# A nanobody against a sulfur carrier protein: a worked example in interface design

The target is the molybdopterin synthase sulfur carrier subunit from Planctomycetota, a small protein that supplies sulfur for making the molybdenum cofactor; the sequence shown may be one domain of it. The binder is a nanobody, numbered sequentially along its chain.

Target sequence: MALLQFHVRLFARARDLAQTDTVCVPVDRAASDGTVTIGELKAALAEQVPALAPLMRNLLFAVGTDYADDSAAVRPTDEIACFPPVSGG

Starting nanobody sequence: QVQLQESGGGLVQAGGSLRLSCTYSGQSFIPLAVGWFRQAPGKERETVATIDLRSGSTQYADAVKGRFTISRDNAKDTVYLEMNSLKPEDTAVYYCASLYRRGGGLRPLNWGQGTQVTVSS

Structure prediction before any mutation:
């Protein structure tokens, strides 16, 4: 039972609601290659920070410099950011 | 990862008091919550008290309610356990741990090394 610990940087309203810049998100089940999906990470993050749960379907995630959808695989060593979408511009 | 270090254990007579400290450190964040646990010889580790570091909300095991107080000092990255009216059955190694949410409860994530508390009759 490996407990993987992901660190998610939070920006803008996500940061404000979480009252912290970074949240440690443990996940106790991973694929055989040590990854989880962004979808799984979103569920785990919402469990750590219930204030984010109502917004979660609208929050965006990036891995490194690239946006990631719910099916994207991530590792604990990845740089993961979570932020709300910007309004129309 | 968060690292935790306990201090303040020792030998105390029944009816006495002791204050344990748990200092946590990490690079870019504080834990969401911290708990105190204890393990007596031949017994399983059990939860003593927990505190949410953002709200200050606390919970206690029935066996220590009214005698032990968990508190925080976020400016010092420290959580305390004030133990009053100590009994021989409180004798154990006391551990602090960072906590995470799982299944509607709080579970330990990172453990300290423990500090011995011995209460003599």
């Amino acid at each position: 039972m490996a407990l993987l610990q992901f660190h998610v940087r939070l920006f803008a309203r996500a940061r404000d609601l979480a009252q912290t810049d970074t949240v440690c998100v443990p996940v106790d089940r991973a694929a055989s290659d040590g990854t989880v999906t962004i979808g799984e990470l979103k569920a785990a993050l919402a469990e750590q920070v219930p204030a984010l749960a109502p917004l979660m379907r609208n929050l965006l995630f990036a891995v490194g410099t690239d946006y990631a959808d719910d099916s994207a695989a991530v590792r604990p060593t990845d740089e993961i950011a979570c932020f709300p979408p910007v309004s129309g511009g | 990862q968060v690292q935790l270090q306990e201090s303040g254990g020792g030998l105390v007579q029944a009816g006495g008091s002791l204050r344990l400290s748990c200092t946590y450190s990490g690079q870019s964040f504080i834990p969401l919550a911290v708990g105190w646990f204890r393990q007596a010889p031949g017994k399983e580790r059990e939860t003593v008290a927990t505190i949410d570091l953002r709200s200050g909300s606390t919970q206690y095991a029935d066996a220590v309610k009214g005698r032990f107080t968990i508190s925080r000092d976020n400016a010092k990255d420290t959580v305390y356990l004030e133990m009053n009216s100590l009994k021989p059955e409180d004798t154990a190694v006391y551990y602090c741990a960072s906590l995470y949410r799982r299944g509607g409860g709080l579970r330990p994530l990172n453990w300290g090394q423990g500090t011995q508390v011995t209460v003599s009759s």

The site combined the target's strand residues, including Leu3, Gln5, His7, Thr22, Cys24, Pro26 and Asp28, with helix residues Ala18, Glu47 and Gln48 and nearby loops. In the starting nanobody, CDR1 placed Phe29 on His7, Thr22 and Cys24, and Leu32 on Gln48. In CDR2, the Arg54 side chain hydrogen-bonded to the backbone of Ala18. CDR3 supplied the rest: Tyr100 and Leu109 packed on Leu3 and Pro26, Leu109 also met Gln5, Arg101 lay on Glu47 and Gln48, Arg102 formed a salt bridge with Asp28, and the Gly103 backbone hydrogen-bonded to Glu47.

Structures and binding effects alike were computed with a model, not measured. Each variant was compared with the reference, the best design so far, and replaced it only on ranking higher.

## 1. Tyr100→Lys + Gly104→Lys + Asn110→Thr

This variant ranked far lower than the reference, which was retained. The model could not place the altered complex with confidence. In the reference, Tyr100 packed on the target's Leu3 and Pro26, while Gly104 and Asn110 made only slight contact with Glu47 and Gln5. A likely contributor was the charge of Lys100, poorly suited to a nonpolar patch, though the three replacements were not separated.

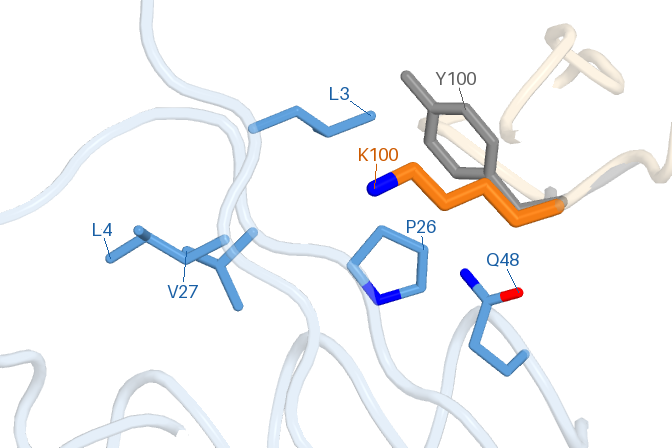
Tyr100→Lys laid onto the earlier design's pose, with the old side chain in gray, the new one in orange and target residues Leu3, Leu4, Pro26, Val27 and Gln48 in blue. Throughout, dashed lines are the polar contacts of just the one model drawn; the text counts only contacts that most of the models share.

## 2. Arg54→Tyr + Tyr100→Met

The predicted effect was strongly negative, and the reference stood. Arg54 had used its side chain to hydrogen-bond to the backbone of the target's Ala18, and Tyr100 had covered Leu3 and Pro26; neither contact could be confidently modelled afterward. Methionine is nonpolar but has no aromatic ring, which may be why it was a poor substitute at position 100. The share due to Tyr54 remained unknown.

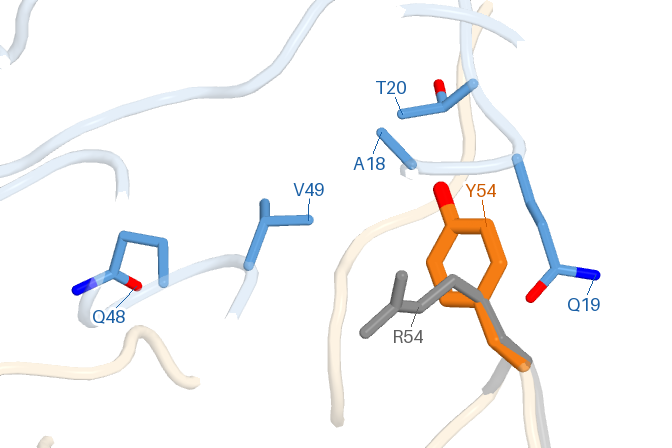
Arg54→Tyr laid onto the earlier design's pose, near target residues Ala18, Gln19, Thr20, Gln48 and Val49.

## 3. Phe29→Tyr + Ser55→Phe

By the score this variant was superior, and it became the new reference. Tyr29 kept the packing of Phe29 on the target's His7, Thr22 and Cys24 and added a hydrogen bond to His7. In CDR2, Ser55 had made no steady contact, whereas Phe55 packed on Gln19. The larger side chain at position 55 probably added useful contact area, but the pair was tested together and the credit cannot be divided.

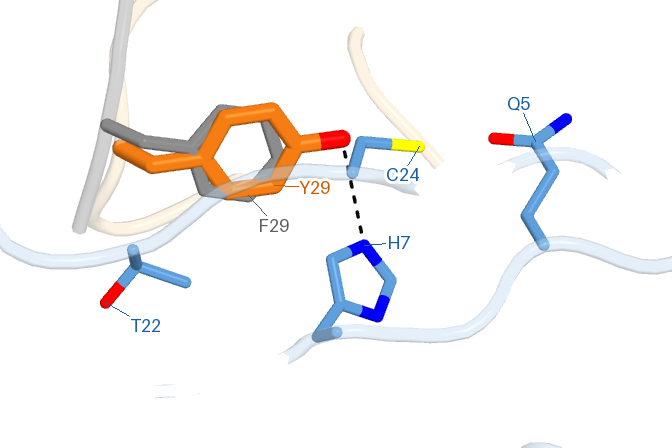
Phe29→Tyr beside target residues Gln5, His7, Thr22 and Cys24.

## 4. Tyr100→Phe + Arg101→Leu

These CDR3 replacements were expected to hurt binding badly, so the reference was kept. Tyr100 had packed on Leu3 and Pro26. Arg101 had packed on Glu47, Gln48 and Pro50, with its backbone hydrogen-bonded to Gln48. No reliable arrangement emerged for the variant. Phenylalanine preserves the aromatic ring and leucine removes a positive charge, but the contacts alone did not explain so large a fall.

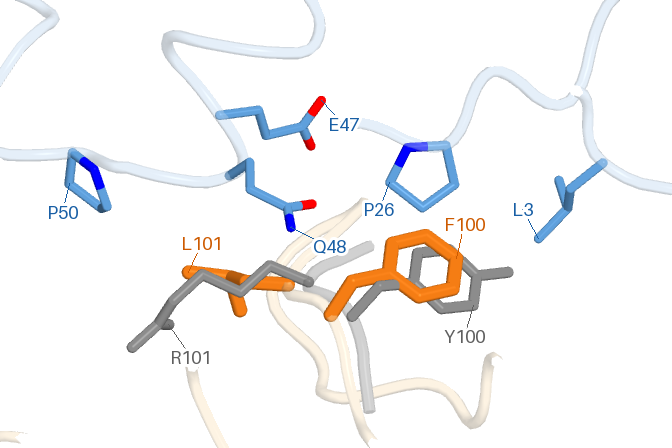
Tyr100→Phe and Arg101→Leu beside target residues Leu3, Pro26, Glu47, Gln48 and Pro50.

## 5. Arg102→Trp + Leu109→Asn

The variant ranked far below the reference and was not carried forward. Arg102 had formed a salt bridge with the target's Asp28, and Leu109 had packed on Leu3, Gln5 and Pro26. The new interface could not be modelled with confidence. Tryptophan has no positive charge to pair with Asp28, a plausible reason for part of the loss; Asn109 may have contributed as well.

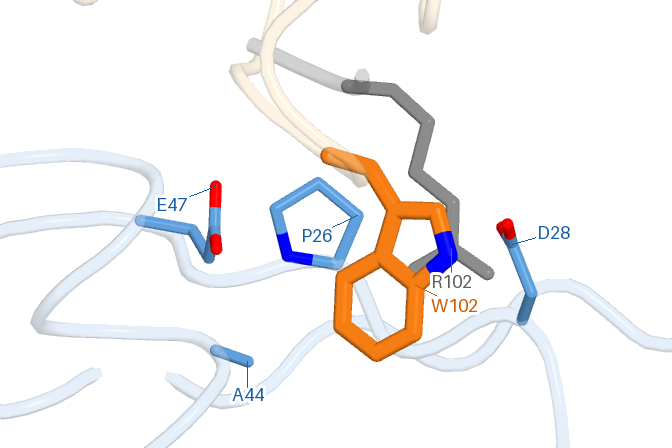
Arg102→Trp near target residues Pro26, Asp28, Ala44 and Glu47.

## 6. Arg54→Lys + Gly104→Met + Leu109→Phe

Again the predicted effect was negative, and large; the reference did not change. Arg54 had reached the backbone of Ala18, Gly104 had only grazed Glu47, and Leu109 had packed on Leu3, Gln5 and Pro26. The model gave no dependable placement for their substitutes. Phenylalanine is bulkier than leucine and may have fitted poorly at position 109, but this combination could not isolate that effect.

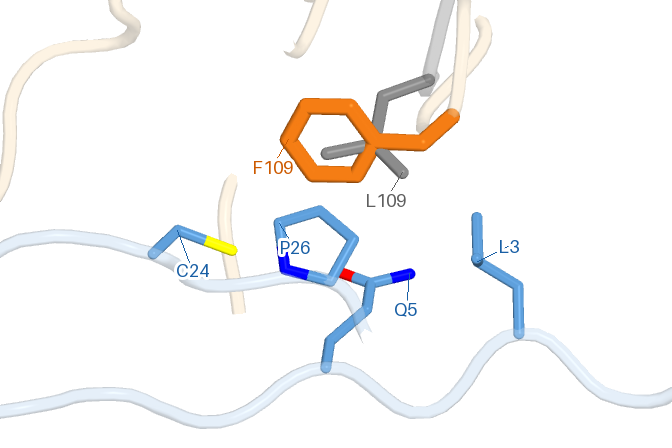
Leu109→Phe among target residues Leu3, Gln5, Cys24 and Pro26.

## 7. Arg101→His + Arg102→Gly + Leu109→Val

By the score this variant was far inferior, leaving the reference in place. Three CDR3 contact residues changed at once: Arg101, which lay on Glu47, Gln48 and Pro50; Arg102, paired with Asp28; and Leu109, on Leu3, Gln5 and Pro26. Confidence in the docked arrangement was lost. Glycine has no side chain with which to form the salt bridge, which probably contributed.

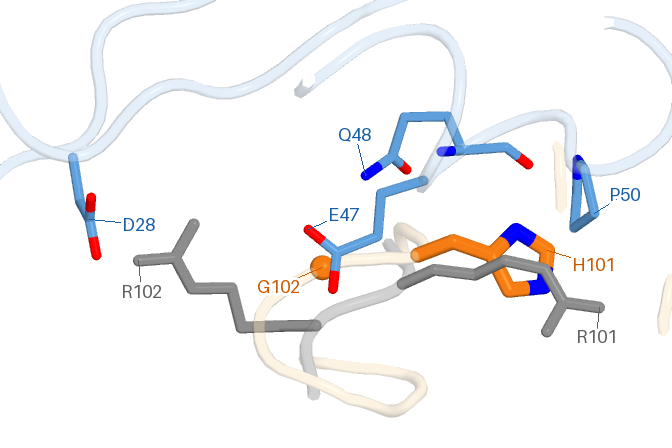
Arg101→His and Arg102→Gly laid onto the earlier design's pose, near target residues Asp28, Glu47, Gln48 and Pro50.

## 8. Ile30→Ala + Tyr100→Phe + Leu106→Trp

This variant ranked higher and became the reference. Phe100 retained the packing of Tyr100 on the target's Leu3 and Pro26, consistent with the ring mattering more than the hydroxyl. Neither position 30 nor position 106 made steady contact before or after. Elsewhere, Arg54 gained packing on Gln19 while Leu109 lost Leu3. These modest shifts did not show which replacement produced the gain.

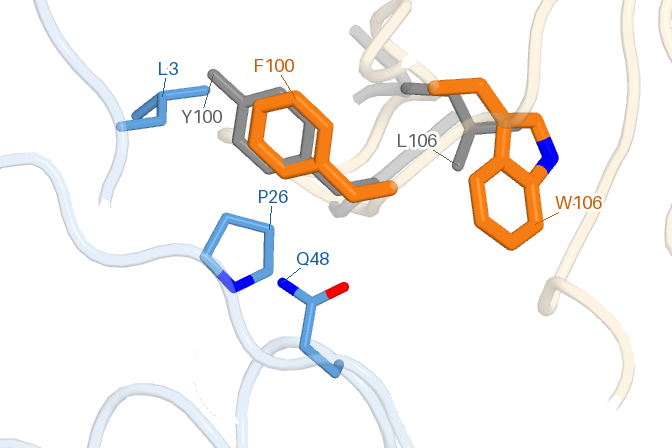
Tyr100→Phe and Leu106→Trp, with target residues Leu3, Pro26 and Gln48.

## 9. Tyr29→His + Leu32→Ser

The two CDR1 replacements were expected to hurt severely, and the reference was retained. Tyr29 had packed on His7, Thr22 and Cys24 and hydrogen-bonded to His7; Leu32 had packed on Gln48. Neither set of contacts survived in a trustworthy model. Serine is smaller and more polar than leucine, so it probably covered Gln48 less well, though His29 could also have been responsible.

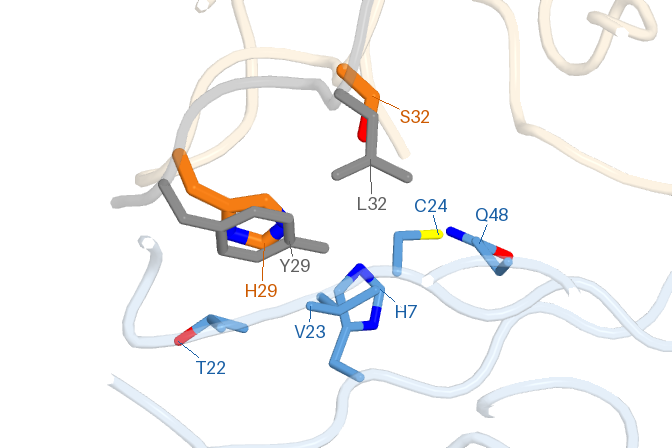
Tyr29→His and Leu32→Ser beside target residues His7, Thr22, Val23, Cys24 and Gln48.

## 10. Tyr29→Phe + Phe55→Ser + Gly105→Glu

This variant ranked lower, by a plain rather than a large margin, and was set aside. Phe29 still packed on the target's His7, Thr22 and Cys24 but lost the hydrogen bond to His7. Ser55 lost the packing on Gln19, probably because it is too small to replace a phenylalanine. Position 105 touched nothing steadily in either design. Leu109 regained Leu3, while Arg101 lost its packing on Glu47.

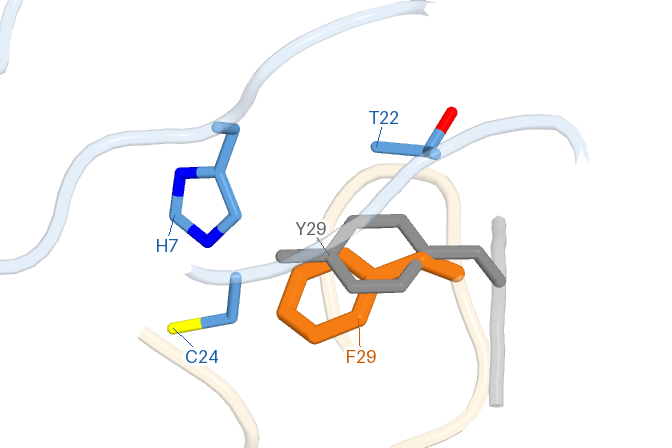
Tyr29→Phe beside target residues His7, Thr22 and Cys24.

## 11. Tyr29→Asn + Leu32→Ala + Arg102→Gly

The score placed this variant far below the reference, which stayed. In the reference, Tyr29 engaged His7, Thr22 and Cys24, Leu32 covered Gln48, and Arg102 formed salt bridges with both Asp28 and Glu47. The model could not settle on an interface once all three had changed. Removing the positive charge between two acidic target residues was a likely part of the problem, but not demonstrably all of it.

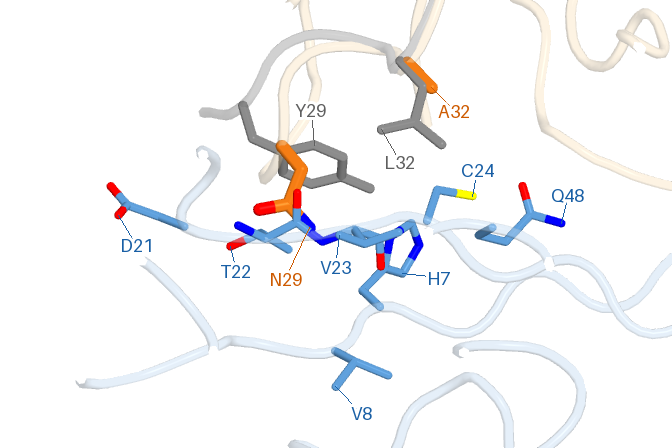
Tyr29→Asn and Leu32→Ala laid onto the earlier design's pose, near target residues His7, Val8, Asp21, Thr22, Val23, Cys24 and Gln48.

## 12. Leu32→Pro + Arg102→Ser

A large negative effect was predicted, and the reference continued unchanged. Leu32 had packed on the target's Gln48, and Arg102 had bridged Asp28 and Glu47. Neither interaction could be placed reliably in the variant. Serine is uncharged and cannot replace arginine's salt bridges, a probable cause of some of the loss; the effect of Pro32 was not isolated.

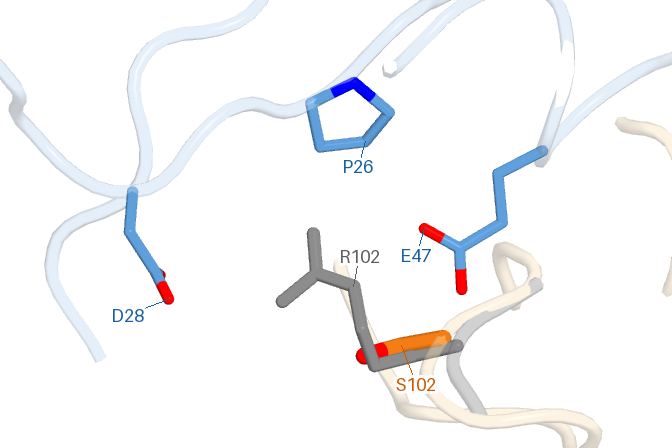
Arg102→Ser near target residues Pro26, Asp28 and Glu47.

## 13. Tyr29→Ser + Phe55→Arg + Leu109→Phe

One replacement fell in each CDR, and together they ranked far lower, so the reference held. Tyr29 had covered His7, Thr22 and Cys24; Phe55 had packed on Gln19; Leu109 had packed on Gln5 and Pro26. The variant's pose was too uncertain to interpret. Serine lacks the aromatic surface of tyrosine, which may have weakened the predicted CDR1 contact, but all three changes remained suspects.

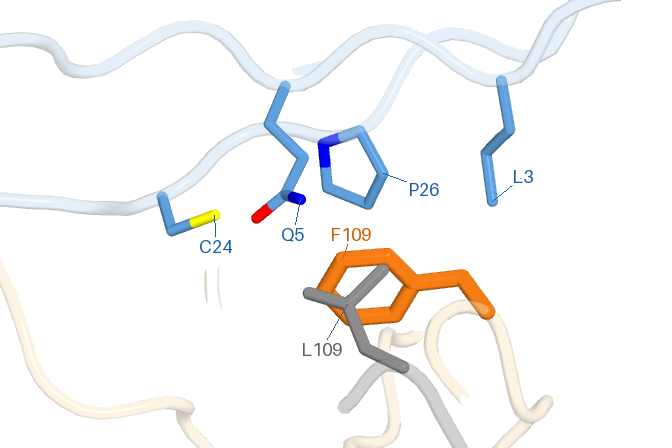
Leu109→Phe among target residues Leu3, Gln5, Cys24 and Pro26.

## 14. Arg54→Ile + Leu109→Ile

This variant was about level with the reference, so it was not adopted. Ile54 lost the side-chain hydrogen bond to the backbone of Ala18 but kept the packing on Gln19. Ile109 packed on Leu3, Gln5 and Pro26, and the Arg101 side chain gained a hydrogen bond to the backbone of Gln48. Isoleucine resembles leucine in size and nonpolar character, which probably explains why position 109 accepted it.

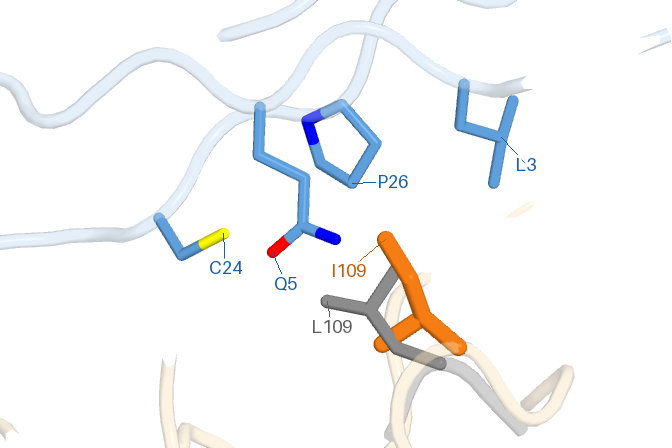
Leu109→Ile among target residues Leu3, Gln5, Cys24 and Pro26.

## 15. Tyr29→Ile + Leu32→Gln + Phe100→Leu

By the score the variant was far inferior, and the reference was kept. The changes affected Tyr29 on His7, Thr22 and Cys24, Leu32 on Gln48, and Phe100 on Leu3 and Pro26. No confident interface remained. Ile29 and Leu100 are nonpolar but not aromatic, suggesting that greasiness alone did not suffice at these positions; Gln32 may also have played a part.

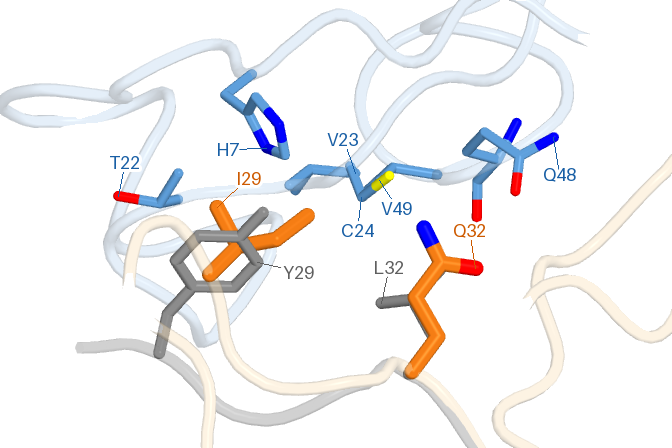
Tyr29→Ile and Leu32→Gln laid onto the earlier design's pose, near target residues His7, Thr22, Val23, Cys24, Gln48 and Val49.

## 16. Tyr29→Phe + Pro31→Ile + Arg101→Lys

The variant ranked far lower and did not displace the reference. Phe29 packed only on Thr22, and position 31 remained without steady contact. Lys101 kept its backbone hydrogen bond to Gln48 but lost the packing of Arg101 on Glu47, Gln48 and Pro50. Arg54 left Gln19, and the Gly103 backbone lost its hydrogen bond to Glu47. New contacts from the binder's Gln27 to His7 and Ala30 to Cys24 did not compensate. The missing salt bridge between Arg102 and Asp28 was probably costly.

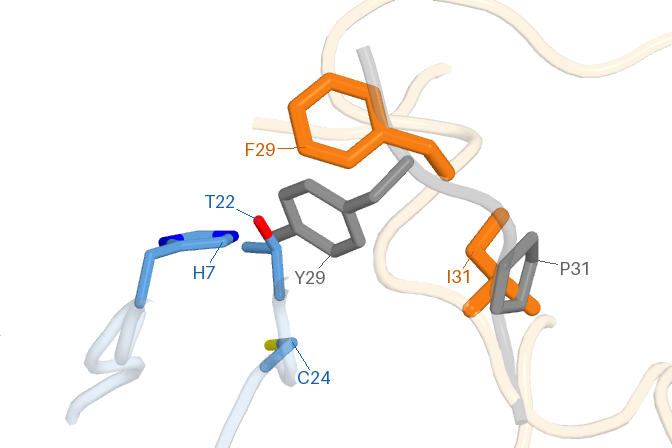
Tyr29→Phe and Pro31→Ile beside target residues His7, Thr22 and Cys24.

## 17. Tyr29→Phe + Arg101→Leu + Gly105→Glu

This variant ranked higher and became the reference. Phe29 packed only on His7. Leu101 kept the backbone hydrogen bond and the packing on Gln48 but gave up Glu47 and Pro50; Glu105 made no steady contact. The listed contacts therefore did not explain the gain. Two replacements were shared with variant 10, which had also lost Phe55, and Arg101→Leu had appeared in the unsuccessful variant 4. Its effect evidently depended on the surrounding sequence.

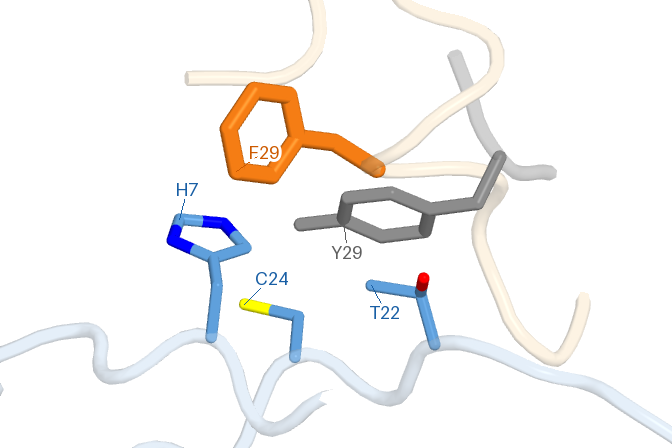
Tyr29→Phe beside target residues His7, Thr22 and Cys24.

## 18. Phe29→Thr + Phe55→Leu + Leu101→Tyr

These replacements were expected to hurt greatly, and the reference was retained. Thr29 hydrogen-bonded to His7 and packed on Thr22 and Val23, while Leu55 had only marginal contact with Gln19. Tyr101 kept the backbone hydrogen bond to Gln48 and packed on Gln48 and Pro50. Arg102 shifted to the backbone of Pro26 and to Ala44 and Glu47, losing its salt bridge with Asp28. That lost charge pairing probably outweighed the new contacts.

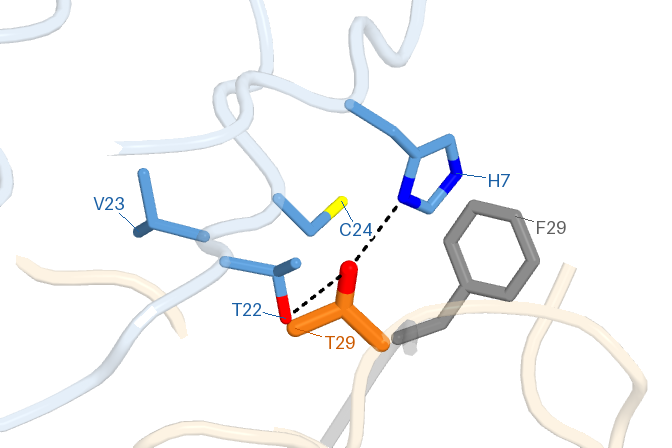
Phe29→Thr beside target residues His7, Thr22, Val23 and Cys24.

## The final design

The best design was variant 17, which ranked far higher than the starting nanobody, with a moderately confident predicted interface. It differed from the start by Ile30→Ala, Ser55→Phe, Tyr100→Phe, Arg101→Leu, Gly105→Glu and Leu106→Trp.

Final nanobody sequence: QVQLQESGGGLVQAGGSLRLSCTYSGQSFAPLAVGWFRQAPGKERETVATIDLRFGSTQYADAVKGRFTISRDNAKDTVYLEMNSLKPEDTAVYYCASLFLRGGEWRPLNWGQGTQVTVSS

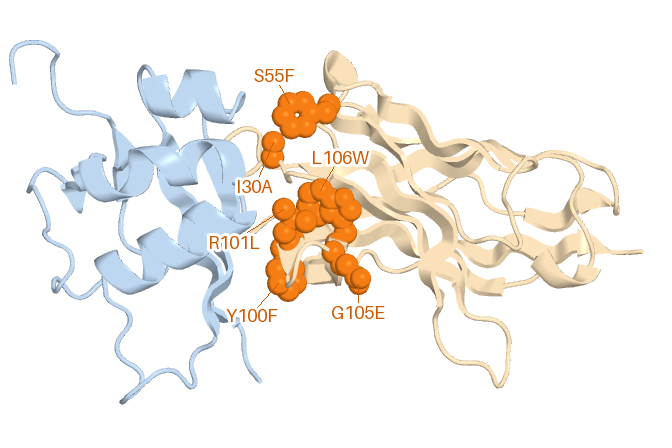
The whole final complex, with the target in pale blue, the binder in pale orange and the side chains that differ from the start as orange spheres.

## What this target wants from a binder

The predictions favored an aromatic residue at position 100, on the target's Leu3 and Pro26, and a mid-sized nonpolar one at 109, beside Gln5 and Pro26. Phenylalanine served well at 100. At 109, leucine and isoleucine were acceptable, while asparagine, valine and phenylalanine appeared only in variants that ranked far lower.

Position 102 favored arginine, whose positive charge suited Asp28; every variant that replaced it fell sharply, though always alongside other changes. In CDR1, phenylalanine or tyrosine was favored at 29, near His7, and leucine at 32, on Gln48. Small or polar substitutes at either position came only with large losses, as did isoleucine at 29.

Phenylalanine was favored at 55, against Gln19; serine, arginine and leucine there accompanied lower ranks. Position 54 was more forgiving, since isoleucine was tolerated without arginine's hydrogen bond to Ala18. Leucine at 101 worked only in the later sequence context, while the backbone there kept its hydrogen bond to Gln48. Replacements at 30, 105 and 106 joined successful combinations without touching the target, so their individual value remained unresolved.

The predictions therefore advise against placing charge on the Leu3 and Pro26 patch, removing the positive partner of Asp28, or shrinking the CDR1 contacts. Because most replacements were tested in groups, these are preferences to test singly, not settled rules.